Engineer: What is the target, and where does the binder sit?

Analyst: It is TtgR, a bacterial helix-turn-helix transcriptional regulator. The site is a mostly helical surface with a hydrophobic middle, bordered by loops and charged side chains. All the structures and binding effects here come from computation, not measurement.

Engineer: The target sequence is: MDGGFDNVRVLVIAQTLGVTRGSFYWHFNDHADLVSSLIERWRKREVELDRALQLDATEDPKADLEHLLEAALAHAGADLENMRFELALRGLGRRDPVVAKMLVEVDAARMALFEDKFLRLTDDPKTAEELAVLFYLAIVGSYQALSRPTSPPQAKDYLKGIITDYLIRRQVKT

The starting design, a three-helix minibinder, is: SSLADLLERFFMLLFIAEEEGLGEAVEEAGEEILEAIKEARGRPDPAEYIEEALEEQIAFLKEALEEAEEEEAAQ

Backbone model:
Amino acid sequence: MDGGFDNVRVLVIAQTLGVTRGSFYWHFNDHADLVSSLIERWRKREVELDRALQLDATEDPKADLEHLLEAALAHAGADLENMRFELALRGLGRRDPVVAKMLVEVDAARMALFEDKFLRLTDDPKTAEELAVLFYLAIVGSYQALSRPTSPPQAKDYLKGIITDYLIRRQVKT
Amino acid sequence: SSLADLLERFFMLLFIAEEEGLGEAVEEAGEEILEAIKEARGRPDPAEYIEEALEEQIAFLKEALEEAEEEEAAQ
Repeated sequence: MDGGFDNVRVLVIAQTLGVTRGSFYWHFNDHADLVSSLIERWRKREVELDRALQLDATEDPKADLEHLLEAALAHAGADLENMRFELALRGLGRRDPVVAKMLVEVDAARMALFEDKFLRLTDDPKTAEELAVLFYLAIVGSYQALSRPTSPPQAKDYLKGIITDYLIRRQVKT
Repeated sequence: SSLADLLERFFMLLFIAEEEGLGEAVEEAGEEILEAIKEARGRPDPAEYIEEALEEQIAFLKEALEEAEEEEAAQ
């Protein structure tokens, strides 16, 4: 890296925009503070998404999980940037223990949500935990597959279809 | 607000570009926004001017990322 993000100019940009806006102030002392601020804002968006999905939850556990998957993979256009940001963040987490800890916390929150939904579907805590792990890994893997500009146009629907079929529909218990 | 949303997107794309080895694009986009901030001070709506500059540099960073992926895929 040529030190672009560590550049004093990036810090000047952030501080100048904070002062210019008045009501929007990012407090950055260095590159690490900027990265931490981006991570915190990303976490807030993930929390808001989780709340929206819980508010839209249905009484049918299968339909609820399909709705969750649709929302998780409906990230296109601007949300493609979020997929790429998460992937870049996970790459950084291999080198930075603060980022790694934040990712563990995000993963734990997402896993708890998925386990609850799969428990409503399966009535078996062990199976629910296993399906939640597979479901989450499939979503994160889908982010990798869908984040490239060369991805086929139908890739999202294909991935959604196989995840729905194998992890949700085949586990139906009503 | 629009400015806060564009600023967040801009810095997110700077982070992505930096992590993907596009340091020259990061430096260029940063310099363009610093210049836009200086220019905005003499204008009647400095926030709108900066928002337009952010949109331009967001598009520039996205294009640079796409070009880098296309070059890698071609190899």

Every swap is in the binder. What does E18D/G30V do?

Analyst: Binder Glu18 rests on target Phe5 and hydrogen-bonds to the Gly4 backbone, while Gly30 only grazes target Ile13. The mutant is predicted to strengthen binding and becomes the working design. Asp18 lies against both loop residues and bonds to the Phe5 backbone, and Val30 meets target Arg9 and Ile13. The shorter acid may fit the loop better, and valine probably fills a gap.

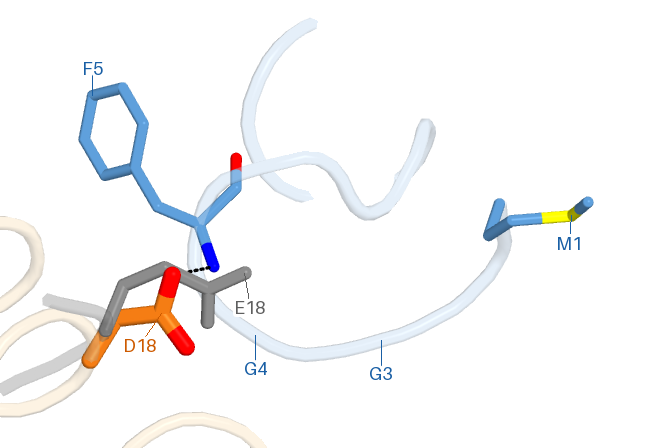
E18D beside target Gly4 and Phe5, with the old side chain gray, the new one orange and target residues blue. Each close-up shows one of several predicted models, with close polar atoms joined by dashes; the discussion ignores those that don't recur across predictions.

Engineer: What about D18E/E69L?

Analyst: Asp18 holds that loop, and binder Glu69 forms a salt bridge with target Arg84 and touches Pro149. This ranks lower and is set aside. Glu18 still touches Phe5 but loses the backbone bond, and Leu69 keeps Pro149 but cannot pair with arginine. Either polar loss could be responsible.

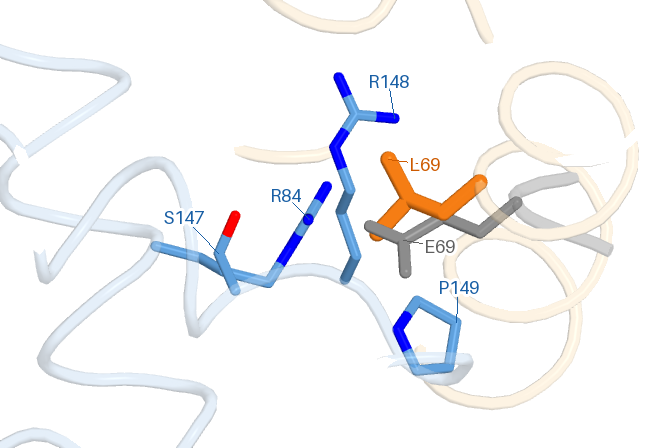
E69L near target Arg84, Arg148 and Pro149.

Engineer: And I16Y/D18L?

Analyst: Binder Ile16 sits against target Arg84 and Phe85, and Asp18 against the loop. The pair is predicted to destabilize the complex severely, so it is dropped. No reliable binding arrangement emerges. Tyrosine may be too bulky there, and leucine's side chain cannot hydrogen-bond, but the effects can't be separated.

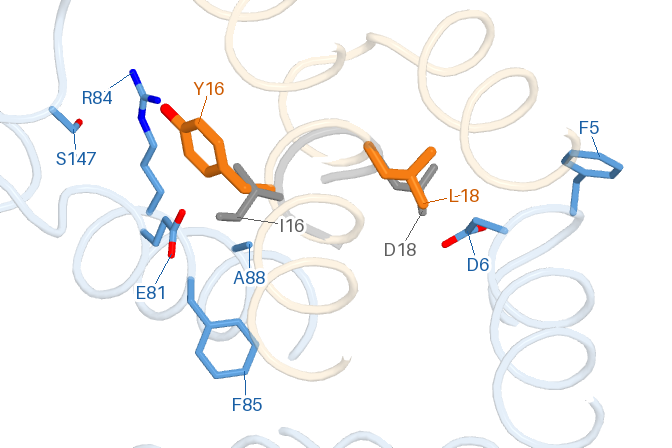
I16Y and D18L with target Phe5, Arg84 and Phe85.

Engineer: How does E27A/E31Q/L34T fare?

Analyst: On the second helix, Glu27 brushes target Gly3, Gly4 and Arg9, Glu31 pairs with that arginine, and Leu34 covers it and Ile13. The ranking hardly moves, and the working design stays. Ala27 makes no lasting contact and Thr34 only faint ones. Gln31 hydrogen-bonds to target Arg9 and binder Ile37 settles on Ile13, which may compensate.

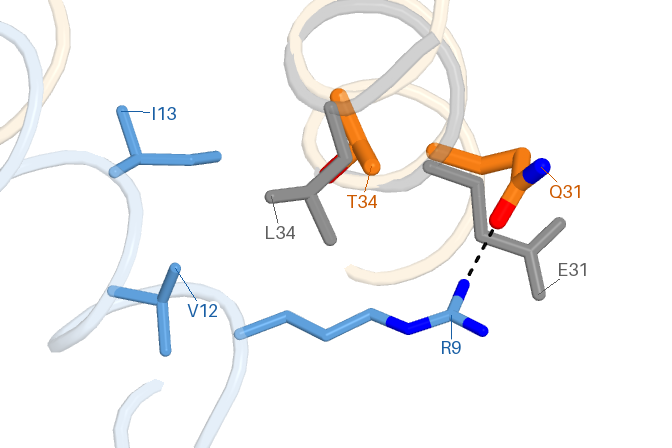
L34T and E31Q beside target Arg9 and Ile13.

Engineer: What happens with E20L/E27V/A47L?

Analyst: Binder Glu20 pairs with target Arg84, Glu27 is peripheral, and Ala47 has no stable contact. The combination is computed to be unfavorable and isn't kept. Neither leucine engages the target, and Val27 just skims Gly4. It seems to give up a salt bridge for hydrophobic groups with little to bury against.

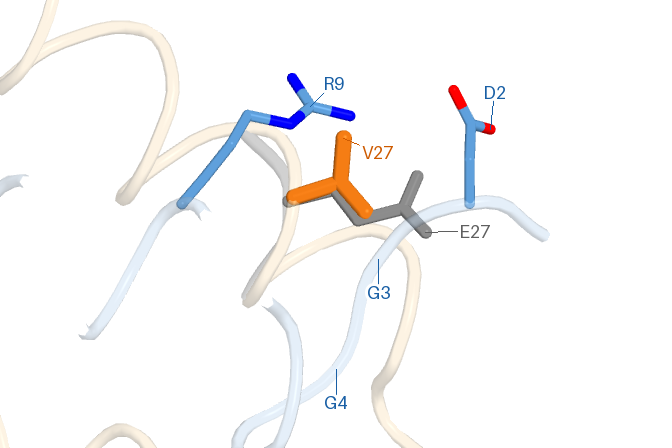
E27V near target Gly3, Gly4 and Arg9.

Engineer: And E8W/D18L/E19W?

Analyst: Binder Glu8 pairs with target Arg41 and Arg45, Asp18 bonds to Phe5, and Glu19 touches Ala88 and pairs with Arg95. Predicted binding weakens, so none is adopted. Trp8 reaches target Trp26, Leu38, Arg41 and Trp42, Trp19 meets Ala88, Gly91 and Leu92, and Leu18 almost leaves the loop. The added packing apparently doesn't repay the lost polar bonds.

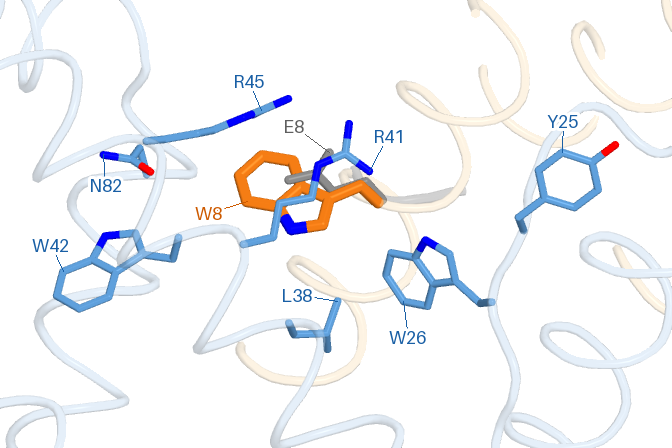
E8W among target Trp26, Leu38, Arg41, Trp42 and Arg45.

Engineer: What does D5N/L7F do?

Analyst: Binder Asp5 grazes target Arg41, and Leu7 leans on Leu17. The mutant ranks about level, leaving the working design unchanged. Asn5 has no lasting partner, while Phe7 spreads across target Ala14, Leu17, Phe24, Trp26, Phe28 and Leu34. There seems to be room for a ring, though the contacts don't explain why it brings no net gain.

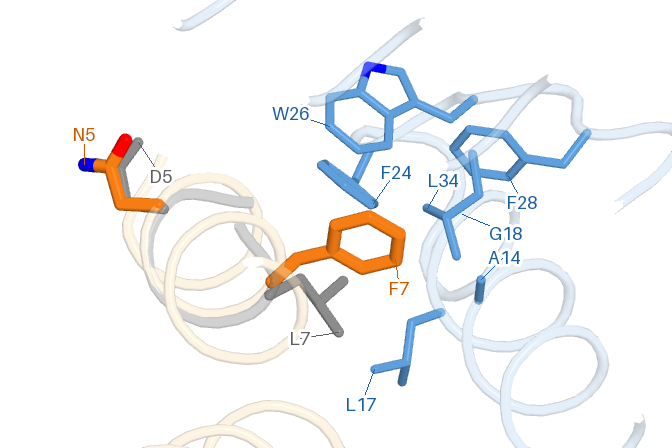
L7F and D5N, with target Leu17, Phe24, Trp26 and Phe28.

Engineer: How about V30Y/E31Q?

Analyst: Val30 nestles against target Arg9 and Ile13, and Glu31 pairs with the arginine. These swaps are predicted to destabilize the complex and are discarded. The binder shifts, neither new residue holds the target, and binder Leu7 and Phe11 lose contacts. Gln31 was tolerated in an earlier mutant, so tyrosine's bulk is the likelier cause.

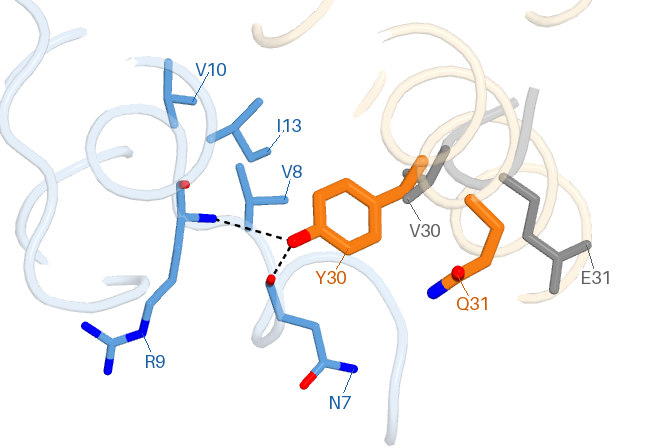
V30Y and E31Q near target Arg9, Val10 and Ile13.

Engineer: And F15H/E20D?

Analyst: Binder Phe15 is surrounded by target Phe5, Phe85, Ala88, Leu89 and Leu92, and Glu20 pairs with Arg84. The mutant ranks far lower and goes no further. Its placement on the target is too uncertain to read contacts from. Polar histidine plausibly suits that greasy pocket poorly, although the shorter Asp20 may contribute.

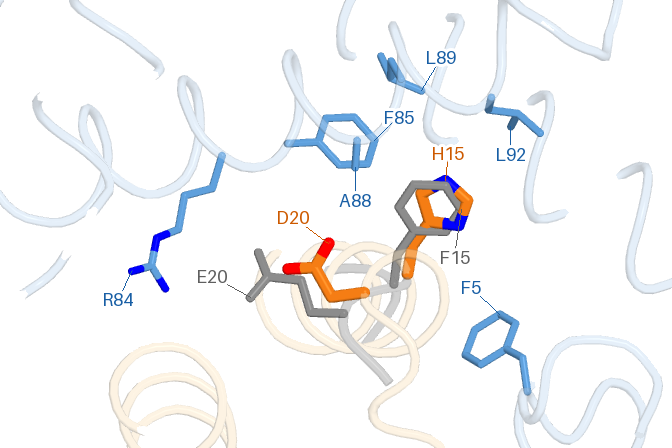
F15H and E20D with target Phe5, Arg84, Phe85, Leu89 and Leu92.

Engineer: What comes of E31D/L34E?

Analyst: Glu31 pairs with target Arg9, and binder Leu34 lies across that arginine and Ile13. The change is computed to be favorable, making this the working design. Asp31 keeps the salt bridge, and Glu34 adds its own while preserving the packing. Glutamate probably suits this edge by offering both a nonpolar stem and a charged tip.

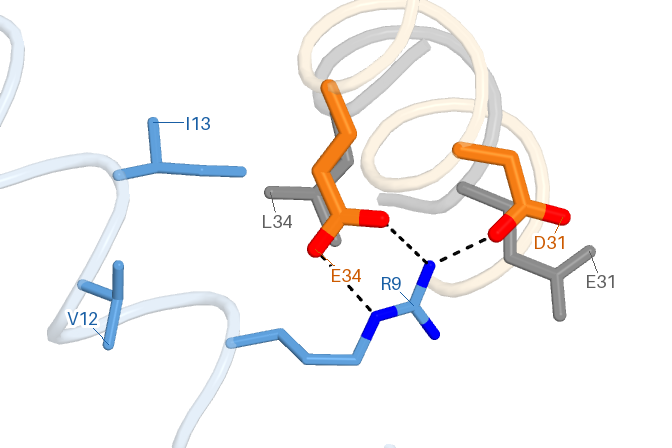
L34E and E31D beside target Arg9 and Ile13.

Engineer: What about L13N/K62Q?

Analyst: Binder Leu13 presses on target Glu81, and Lys62 rests on Leu80. The pair is predicted to stabilize the complex and is carried forward. Asn13 and Gln62 both hydrogen-bond to Glu81, which likely prefers amide donors to a leucine neighbor. Elsewhere, binder Asp5 pairs with target Arg41 and the third helix gains loop contacts, while binder Glu20 loses its salt bridge, so that pairing looks dispensable.

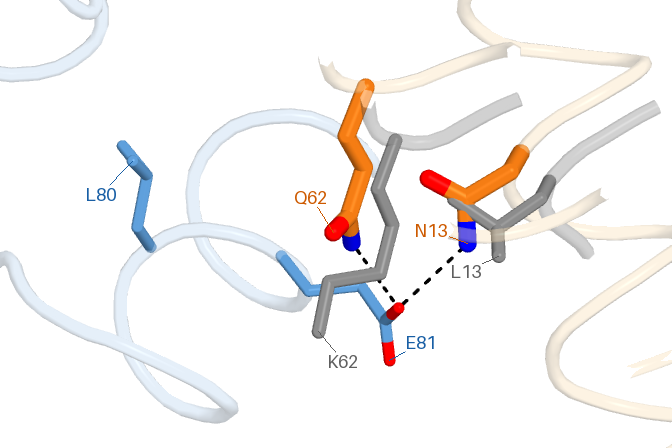
K62Q and L13N beside target Leu80 and Glu81.

Engineer: And R9N/E27Y?

Analyst: The binder's own Arg9 forms a salt bridge with target Glu81, while Glu27 scarcely reaches the target's Arg9. Binding is predicted to weaken sharply, and the working design stands. Asn9 makes only glancing contact, and binder Glu8 loses target Arg45. Tyr27 bonds to the target's Asp2 backbone, apparently too little to replace those charge pairs.

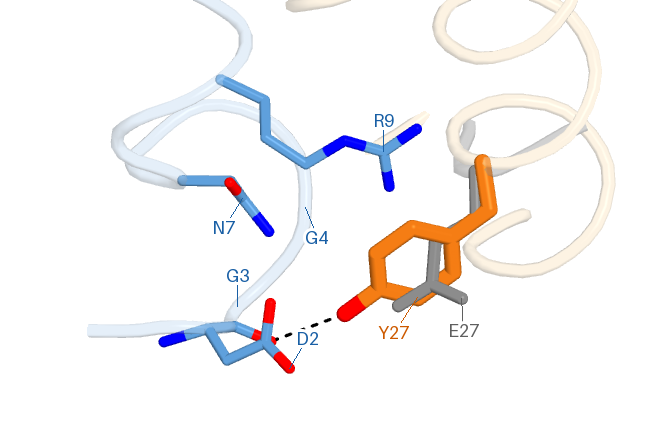
E27Y near target Asp2, Gly4 and Arg9.

Engineer: How does L3Y/E34D/I50N do?

Analyst: Binder Leu3 brushes target Leu17, Thr20 and Arg21, Glu34 engages Arg9 and Ile13, and Ile50 covers Leu17. The set is computed to be strongly unfavorable and is rejected. No dependable docking remains. Asn50 may spoil hydrophobic packing, or Asp34 may fall short, but no swap can be singled out.

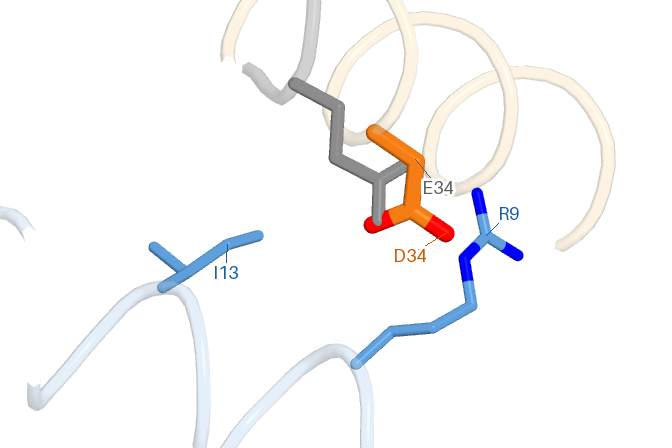
E34D beside target Arg9 and Ile13, with the mutant laid onto the working design's pose.

Engineer: What does A4P/F11L/D31E do?

Analyst: Binder Ala4 grazes target Arg21 and Trp26. Phe11 contacts target Phe5, Val10, Ile13, Ala14, Leu34 and Leu38, and Asp31 pairs with target Arg9. This ranks higher and takes over as the working design. Pro4, near the helix start where proline is tolerated, meets target Tyr25. Leu11 touches Ala14, Trp26 and Leu38, binder Leu7 gains Trp26, and Glu31 nearly lets go of the arginine. The smaller leucine may let the helix seat better, though proline could share the credit.

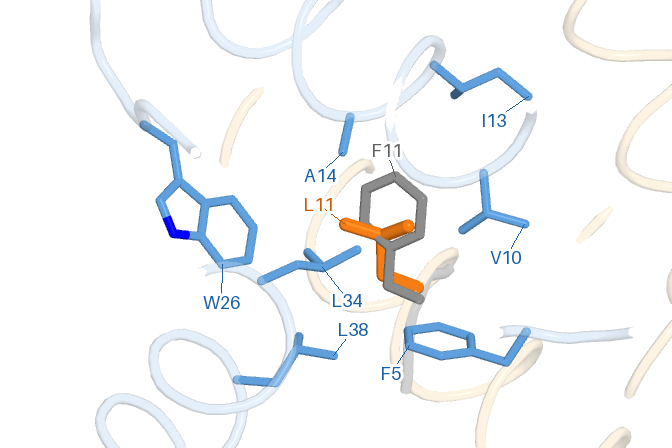
F11L among target Ile13, Ala14, Trp26 and Leu38.

Engineer: And I16T/Q62N?

Analyst: Ile16 lies on target Arg84 and Phe85, and Gln62 bonds to Glu81. Predicted binding is essentially unchanged, so neither swap is taken up. Thr16 trades Phe85 for Ala88, and Asn62 bonds to both Glu81 and Arg84. Similar shapes and chemistry probably make this an even exchange.

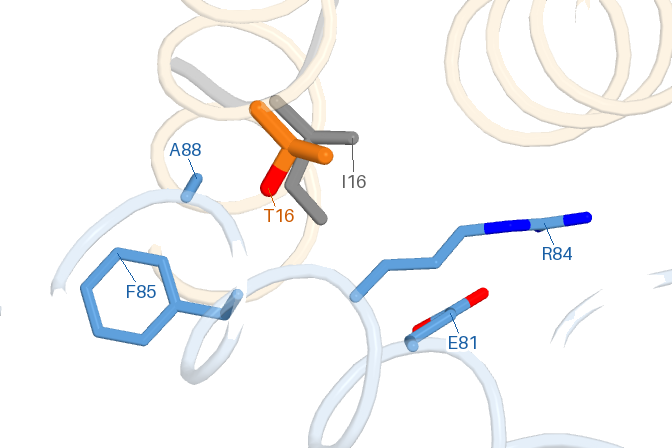
I16T near target Arg84, Phe85 and Ala88.

Engineer: What about E8W/V30W?

Analyst: Glu8 touches target Trp26 and pairs with Arg41 and Arg45, while Val30 sits on target Arg9 and Ile13. The mutant ranks lower and is left behind. Both rings find contacts, Trp8 from target Trp26 to Arg41 and Trp30 along Arg9, Val10 and Ile13, with a bond to the Gly4 backbone. But Glu8's salt bridges vanish and binder Leu11 loses Ala14 and Leu38, suggesting that the bulk unseats the first helix.

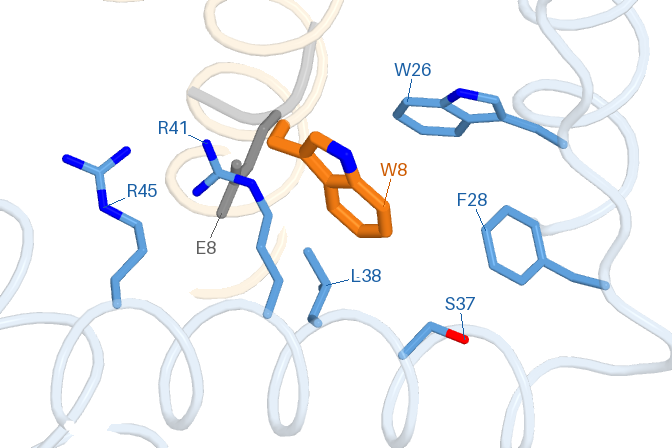
E8W among target Trp26, Phe28, Leu38, Arg41 and Arg45.

Engineer: And N13L/F15I?

Analyst: Asn13 bonds to target Glu81, and Phe15 fills its hydrophobic pocket. These are predicted to destabilize the complex greatly and aren't retained. Leu13 hardly meets Glu81, and Ile15 reaches only Phe85. Earlier working designs carried Leu13, so the underfilled pocket is probably the larger problem.

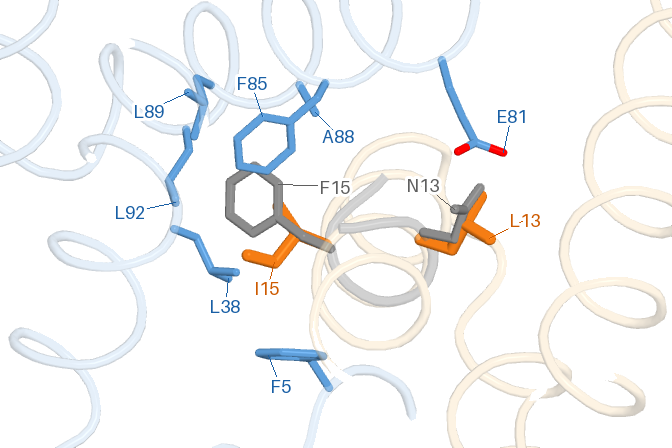
F15I and N13L with target Phe5, Glu81, Phe85, Leu89 and Leu92.

Engineer: Which design comes out best overall?

Analyst: The one carrying A4P/F11L/L13N/E18D/G30V/L34E/K62Q. It ranks far above the start, with a confidently predicted interface. Its sequence is: SSLPDLLERFLMNLFIADEEGLGEAVEEAVEEIEEAIKEARGRPDPAEYIEEALEEQIAFLQEALEEAEEEEAAQ

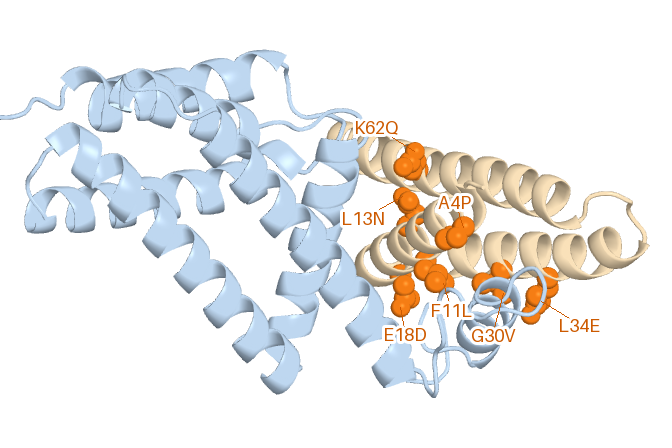
The final complex, with the target pale blue, the binder pale orange and side chains that differ from the start as orange spheres.

Engineer: So what does this target want from a binder?

Analyst: The predictions favor a snug hydrophobic center with matched polar groups around it, though the grouped swaps make each assignment an inference. Binder Phe15 fills the pocket around target Phe85 and Leu92. Leu7 and Leu11 meet target Trp26, compact Val30 meets Ile13, and Ile50 covers Leu17.

Around them, the predictions favor acids at binder positions 8, 19 and 34, facing target Arg41 and Arg45, Arg95, and Arg9 respectively. They also favor a short acid at 18 for the Phe5 backbone, and binder Arg9 plus amides at 13 and 62 around target Glu81.

They disfavor a smaller or polar residue at 15, large rings at 8, 16 or 30, and trading polar bonds for hydrophobic bulk. More contact alone doesn't reliably improve predicted binding.